The starting design was a nanobody that sat against the putative lipoprotein LprB of Mycobacterium bovis, mainly through its CDR3 loop.

Target: CSDSGDNKPGATIPSTPANAEGRHGPFFPQCGGVSDQTVTELTRVTGLVNTAKNSVGCQWLAGGGILGPHFSFSWYRGSPIGRERKTEELSRASVEDINIDGHSGFIAIGNEPSLGDSLCEVGIQFSDDFIEWSVSFSQKPFPPPCDIAKELTRQSIANSK

Starting nanobody: EVKLVESGGGLVQPGGSLRLSCAASGGTISGYLMGWYRQTPGKQRDLVADINFEDVTRYGDSVKGRFTISRDNTKNTVYLQMNSLKPEDTAVYYCARLKPIGAGSGFYKLDYWGQGTQVTVSS

Here is the predicted structure of the unmutated complex.
Amino acid sequence: CSDSGDNKPGATIPSTPANAEGRHGPFFPQCGGVSDQTVTELTRVTGLVNTAKNSVGCQWLAGGGILGPHFSFSWYRGSPIGRERKTEELSRASVEDINIDGHSGFIAIGNEPSLGDSLCEVGIQFSDDFIEWSVSFSQKPFPPPCDIAKELTRQSIANSK
Amino acid sequence: EVKLVESGGGLVQPGGSLRLSCAASGGTISGYLMGWYRQTPGKQRDLVADINFEDVTRYGDSVKGRFTISRDNTKNTVYLQMNSLKPEDTAVYYCARLKPIGAGSGFYKLDYWGQGTQVTVSS
């Protein structure tokens, strides 16, 4: 597993060597088992193109690139969810604990003054792995992003093996 | 708390120049993909330019040859030099910091963005 080193001040979590055998969670199919059609139906964004599709994640974009409507699934094997959570706490309007289908993680909301809460991300831990769905809109109207992120996450958990 | 603050926008005549700045605080730009995006009312946001941690740049087709993105890691600031401005460049310009999606994917997601700065090109 590829992992970025982290020297964050004040960390109290015991160090574990990057190459230590951890316990991996379930297998997640490509895109967390979620189809292009499901993403379109939940987000109500037409013209989405799956611009990345590989073993670690998928990305859907429309016009506007990364700051347009943007939806992604990520699968991090052997990476600490706590580091992602701390990064989210630095950049999101709120980050809260969440439990989805018995699995702990975080839900983070991004706010833009002209749009309100237009971004939502859900990260869920599975042993030494985690997954993350990111849902971001760039213009009104849009469905509630956190409802979408939670539903995409539930589907990925259900599709995992 | 990470903040990106855009500045340098304003009213300019066609053919003129502006230099936008994006100053980061509470976090670094070093090691990140940094980008400028723009949006006109009622339209989707467009990529203007981005610059990765190795200073490789990309530009939208409509600005190539006229705009130059650069960064100064010691000042924690990203710049957009805009020359030969046209009325169609009128927009709110946003600075964004982007982080990778997964290890080795080659794709990015929004980490943080600023509140934008208005550029108006009119006679």

Numbered sequentially rather than by an antibody scheme, the binder's Lys99 and Lys109 reached an acidic cluster on the target: Glu84, Glu88, Glu121 and Glu132. Binder Phe107 lay against the target's strands, while Leu110 and framework residues Tyr37, Arg45 and Trp113 gathered around target Leu67. All structures and outcomes here are computed predictions and may not reflect real binding.

## Step 1: Positions 103 and 108

The changes p.Ala103Thr and p.Tyr108Leu replaced an alanine grazing target Val56 and a tyrosine whose backbone hydrogen-bonded to target Gln59. Predicted binding was essentially unchanged, and the starting design stayed. Both new residues made only glancing contact, and bonds gained elsewhere may have offset those lost.

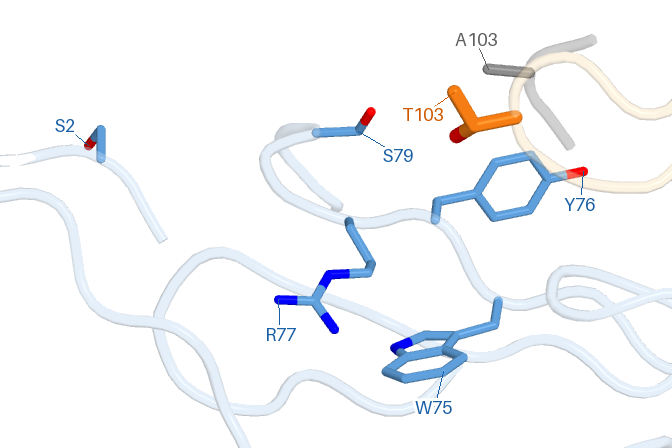
The p.Ala103Thr change near target Trp75, Tyr76 and Arg77, with the old side chain gray, the new orange and the target blue. Throughout, dashed lines are the polar contacts of just the one model drawn; the text counts only contacts that most of the models share.

## Step 2: Positions 99, 101 and 109

Next came p.Lys99Arg, p.Ile101Lys and p.Lys109Thr. Both original lysines formed salt bridges with the acidic cluster; Ile101 only brushed the target's strands.

Predicted affinity was higher, making this the running best. Arg99 kept the bridges to target Glu84 and Glu88 and leaned on Thr87. Lys101 took over bridging target Glu84, Glu121 and Glu132, suggesting that position 101 is a better home for the charge than 109.

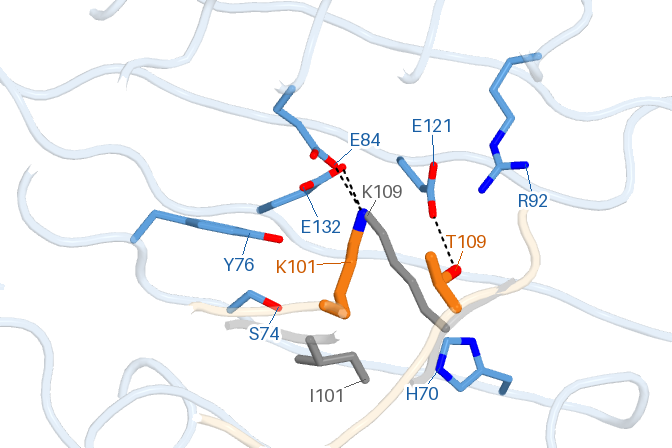
Changes p.Ile101Lys and p.Lys109Thr with target Glu84, Arg92, Glu121 and Glu132.

## Step 3: Positions 102, 104 and 110

This step combined p.Gly102His, p.Gly104Asp and p.Leu110Tyr. Gly102's backbone bonded to target Tyr76, Gly104 skimmed target Asn54 and Val56, and Leu110 touched target Leu67 and Arg92.

The variant outperformed the running best in silico and replaced it. His102 nestled against target Val56 and Tyr76, and Tyr110 additionally reached target Leu119, while Asp104 remained peripheral. The rings probably helped by covering more nonpolar surface.

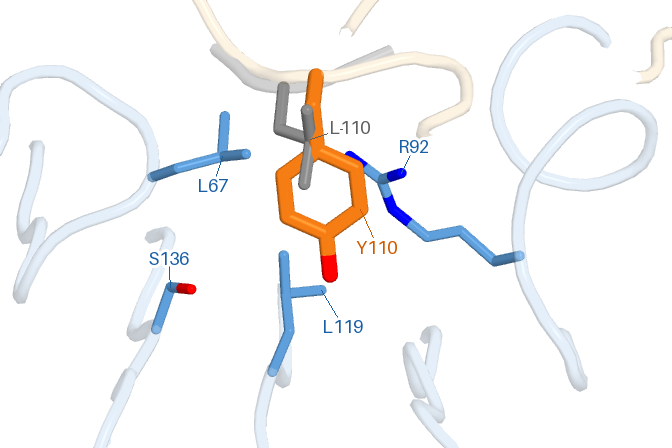
The p.Leu110Tyr change beside target Leu67, Arg92 and Leu119.

## Step 4: Positions 109 and 110

With p.Thr109Val and p.Tyr110Leu, aliphatic side chains replaced a threonine hydrogen-bonded to target Arg92 and the ring spanning target Leu67 and Leu119. The result was inferior by the score and was dropped. Val109 met target His70, but the threonine's bond and the Leu119 contact disappeared; either loss could have mattered.

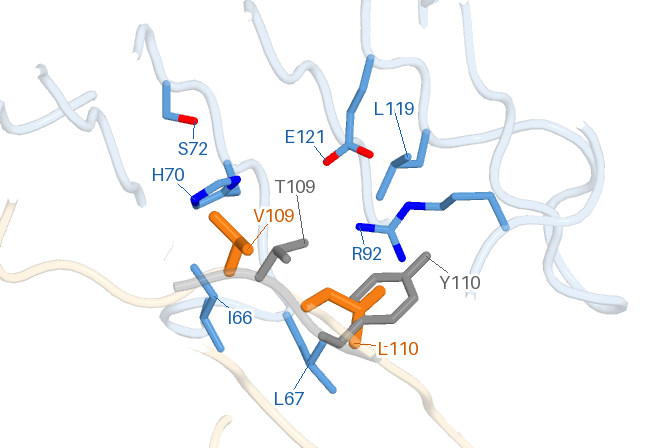
Changes p.Thr109Val and p.Tyr110Leu among target Leu67, His70, Arg92 and Leu119.

## Step 5: Positions 99 and 102

The pair p.Arg99Ile and p.His102Val altered the arginine bridging target Glu84 and Glu88 and the histidine against target Val56 and Tyr76. Predicted binding was sharply reduced. No reliable pose emerged, but isoleucine cannot form salt bridges, a plausible cost beside glutamates.

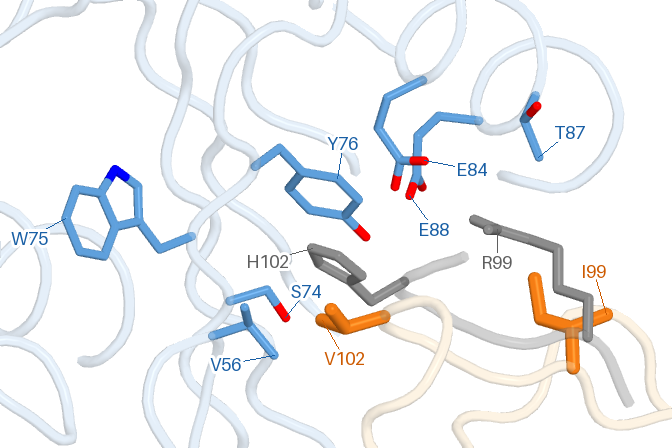
Changes p.Arg99Ile and p.His102Val with target Val56, Tyr76, Glu84 and Glu88.

## Step 6: Positions 99, 109 and 110

Here p.Arg99Lys, p.Thr109Glu and p.Tyr110Ala changed residues contacting the target's acidic cluster, Arg92 and leucine pair, respectively. The variant was predicted to bind far more weakly, and its placement was uncertain. Lysine had served at 99 initially, so suspicion falls more on the lost ring or the new negative charge near target Glu121.

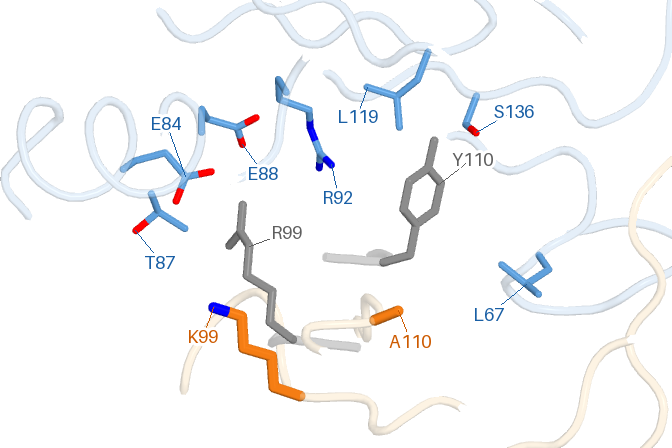
Changes p.Arg99Lys and p.Tyr110Ala with target Leu67, Glu84, Glu88 and Leu119.

## Step 7: Positions 108 and 112

Two tyrosines gave way in p.Tyr108Asn and p.Tyr112His. Tyr108 lightly touched target Gln59 and Ile66; Tyr112 bonded to target Leu90's backbone and rested on Ser91. Predicted affinity was much lower. Histidine may be too short to keep Tyr112's bond, though there was no dependable structure to check.

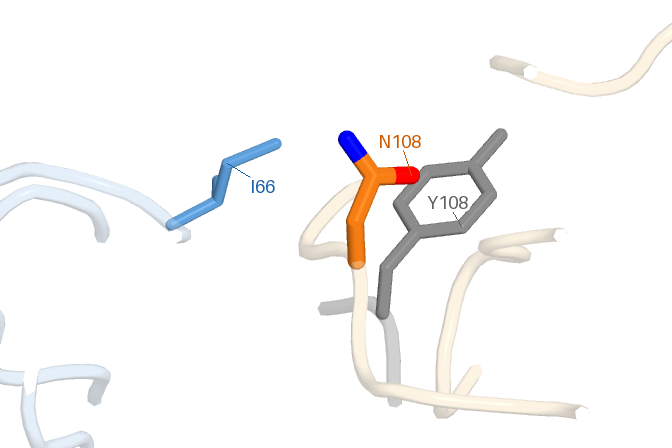
The p.Tyr108Asn change beside target Ile66.

## Step 8: Positions 101 and 108

The changes p.Lys101Arg and p.Tyr108His swapped the lysine in the acidic cluster and the tyrosine grazing target Gln59 and Ile66. Slightly superior by the score, this became the running best.

Arg101 retained the salt bridges and added a hydrogen bond to target Ser134, while His108's backbone bonded to target Gln59. Arginine's broad, charged head may suit clustered carboxylates, although the target's positive Arg92 lay close.

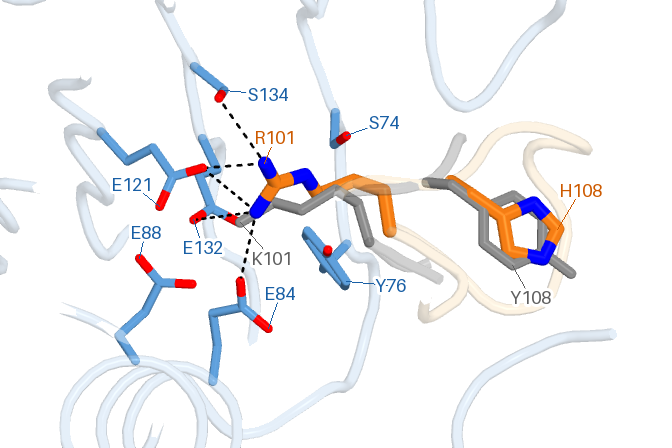
Changes p.Lys101Arg and p.Tyr108His with target Glu84, Glu88, Glu121, Glu132 and Ser134.

## Step 9: Positions 104, 108 and 110

Starting residues returned through p.Asp104Gly, p.His108Tyr and p.Tyr110Leu. Asp104 had made little contact, His108 bonded to target Gln59, and Tyr110 covered target Ile66, Leu67 and Leu119. The combination underperformed in silico. Tyr108 kept the backbone bond, but Leu110 covered only Leu67 of that patch, a likely contributor.

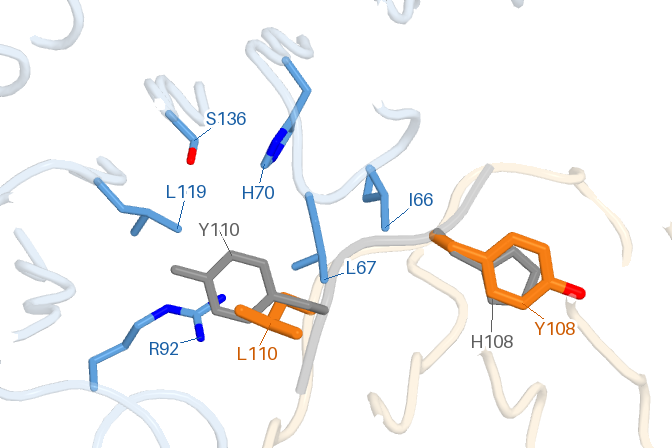
Changes p.His108Tyr and p.Tyr110Leu near target Ile66, Leu67 and Leu119.

## Step 10: Positions 108 and 111

In p.His108Thr and p.Asp111Arg, the outgoing residues were target Gln59's partner and an aspartate loosely touching target Ser91 and Arg92. Predicted binding was greatly reduced, with no trustworthy pose. Reversing the charge beside Arg92 may have caused repulsion.

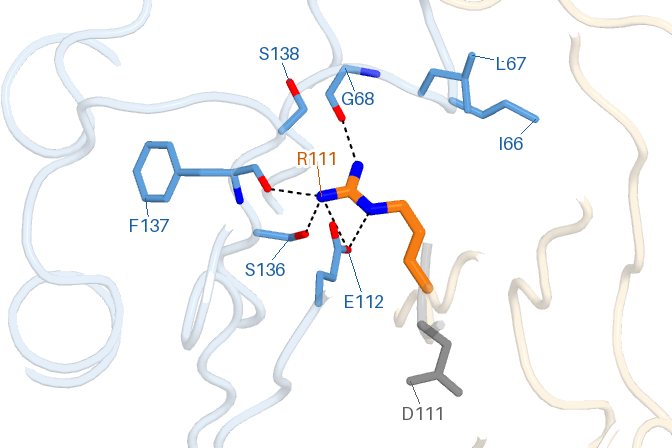
The p.Asp111Arg change, old binder overlaid on the new pose, with target Ile66, Leu67 and Glu112.

## Step 11: Positions 101, 104 and 108

Together, p.Arg101Lys, p.Asp104Leu and p.His108Tyr replaced the arginine contacting the acidic cluster and target Ser134, the peripheral aspartate, and target Gln59's partner. Predicted affinity was lower. Lys101 preserved the salt bridges and Leu104 stayed marginal, but the hydrogen bonds to target Ser134 and Gln59 vanished, perhaps explaining the decline.

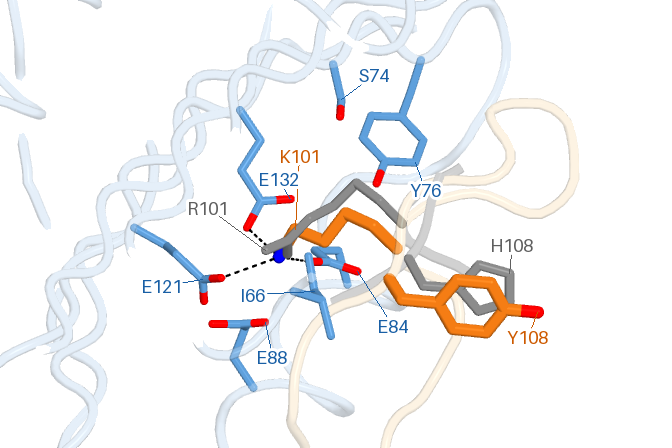
Changes p.Arg101Lys and p.His108Tyr with target Ile66, Glu84, Glu121 and Glu132.

## Step 12: Positions 101 and 103

This step paired p.Arg101Ser, in the acidic cluster, with p.Ala103Tyr, where alanine had no consistent contact. It was far inferior by the score and could not be placed reliably. Short, neutral serine probably left target glutamates without a partner.

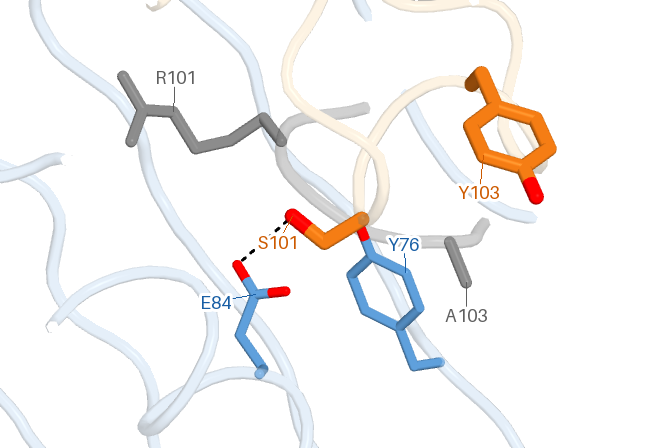
Changes p.Arg101Ser and p.Ala103Tyr, old binder overlaid on the new pose, with target Tyr76 and Glu84.

## Step 13: Positions 105 and 109

Before p.Ser105Glu and p.Thr109Asn, Ser105's backbone hydrogen-bonded to target Asn54, and Thr109 to target Arg92. The variant underperformed heavily in silico. Both replacements are larger, but without a credible pose the contacts cannot explain the drop.

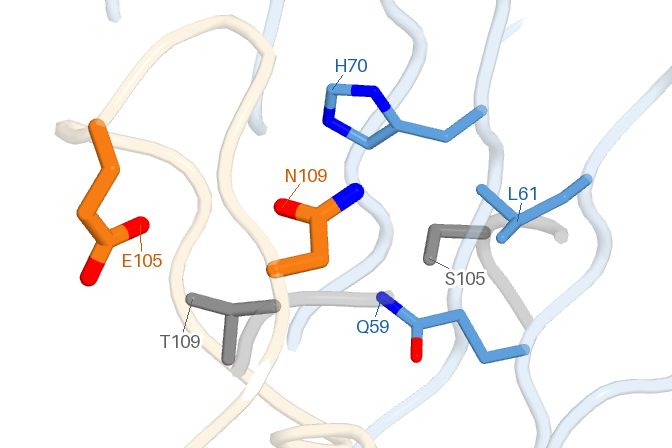
Changes p.Ser105Glu and p.Thr109Asn, old binder overlaid on the new pose, with target Gln59, Leu61 and His70.

## Step 14: Positions 101, 104 and 110

The changes p.Arg101Ser, p.Asp104Ala and p.Tyr110Leu affected residues facing the target's acidic cluster, Val56 and leucine pair, respectively. Predicted affinity was far lower, and the binding arrangement unresolved. Losing the charge and the ring together likely weakened separate anchors.

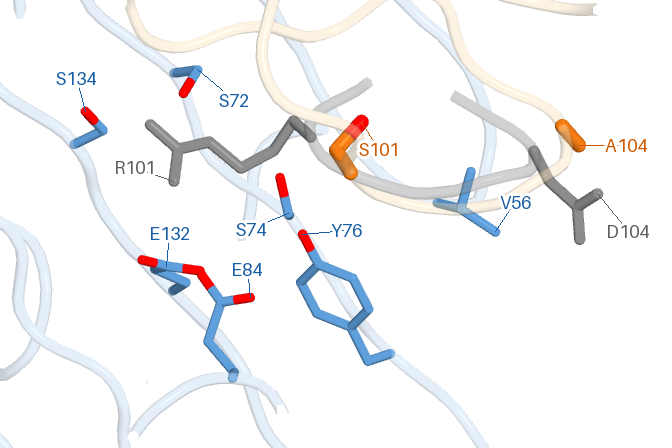
Changes p.Arg101Ser and p.Asp104Ala with target Val56, Glu84, Glu132 and Ser134.

## Step 15: Positions 99 and 112

With p.Arg99Tyr and p.Tyr112Trp, new rings replaced the partner of target Glu84 and Glu88 and the tyrosine against target Leu90 and Ser91. This design was predicted to bind much more weakly, with no convincing pose. Lost salt bridges are a plausible cause, possibly compounded by tryptophan's bulk.

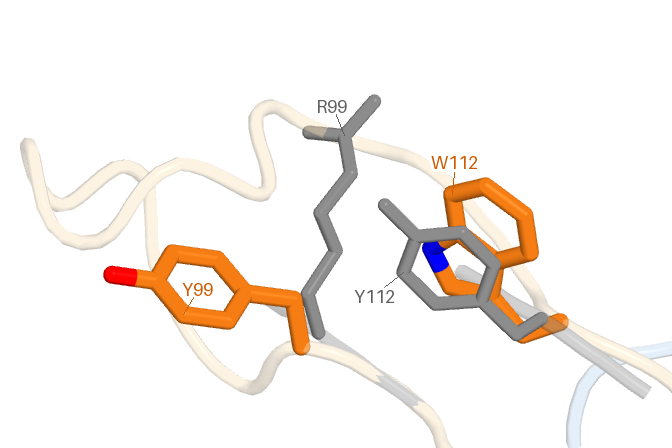
Changes p.Arg99Tyr and p.Tyr112Trp, old binder overlaid on the new pose.

## Step 16: Positions 104, 107 and 108

This step joined p.Asp104Ile, p.Phe107Tyr and p.His108Thr. Asp104 was peripheral, His108 bonded to target Gln59, and Phe107 fitted against target Ala52, Gly57, Cys58, Gln59 and Ser72. Predicted binding was severely reduced, leaving the pose in doubt. Tyrosine's hydroxyl may not fit that site, though Thr108 also featured in step 10's large loss.

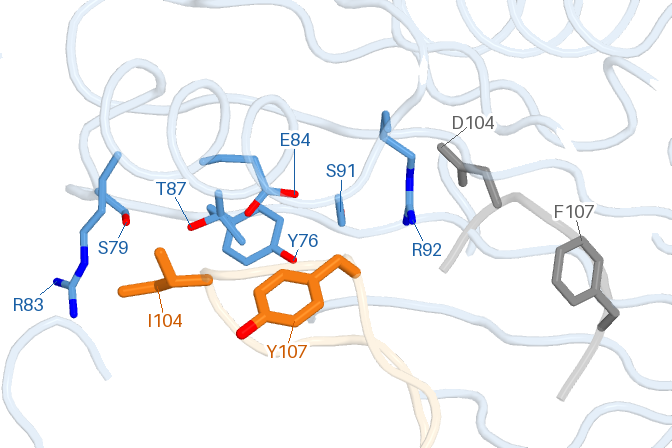
Changes p.Asp104Ile and p.Phe107Tyr, old binder overlaid on the new pose, with target Tyr76, Arg83 and Glu84.

## What LprB wants from a binder

The overall best came from step 8 and carried forward the changes of steps 2 and 3. Relative to the start, it held p.Lys99Arg, p.Ile101Arg, p.Gly102His, p.Gly104Asp, p.Tyr108His, p.Lys109Thr and p.Leu110Tyr. Its predicted affinity was far higher, with moderate confidence in the modelled interface.

Final nanobody: EVKLVESGGGLVQPGGSLRLSCAASGGTISGYLMGWYRQTPGKQRDLVADINFEDVTRYGDSVKGRFTISRDNTKNTVYLQMNSLKPEDTAVYYCARLRPRHADSGFHTYDYWGQGTQVTVSS

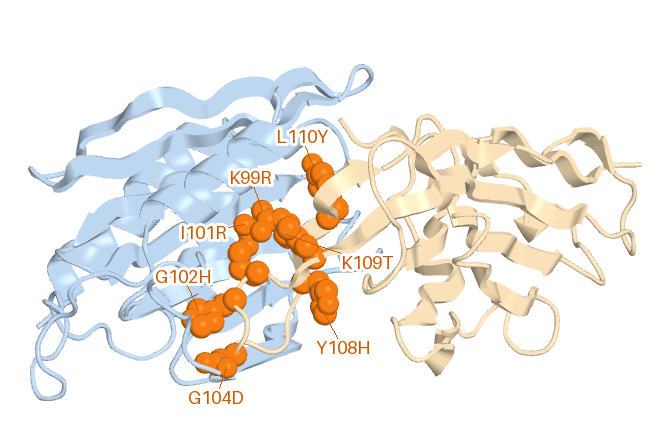
The final complex, target pale blue and binder pale orange, with side chains differing from the start as orange spheres.

Because changes always came in groups, individual roles remain inferences. The predictions favor long, positive side chains at binder positions 99 and 101, preferably arginines, facing the target's glutamates. Around these they favor rings: His102 against target Val56 and Tyr76, Phe107 on the strands, Tyr110 over target Ile66, Leu67 and Leu119, and Tyr112 against the helix at target Leu90. Small, polar Thr109 suits target Arg92, and the framework helps enclose target Leu67.

The predictions argue against neutralizing binder position 99 or 101, shrinking Tyr110, or adding negative charge at 109 or positive charge at 111. Threonine at 108 and a hydroxyl on Phe107 also warrant caution.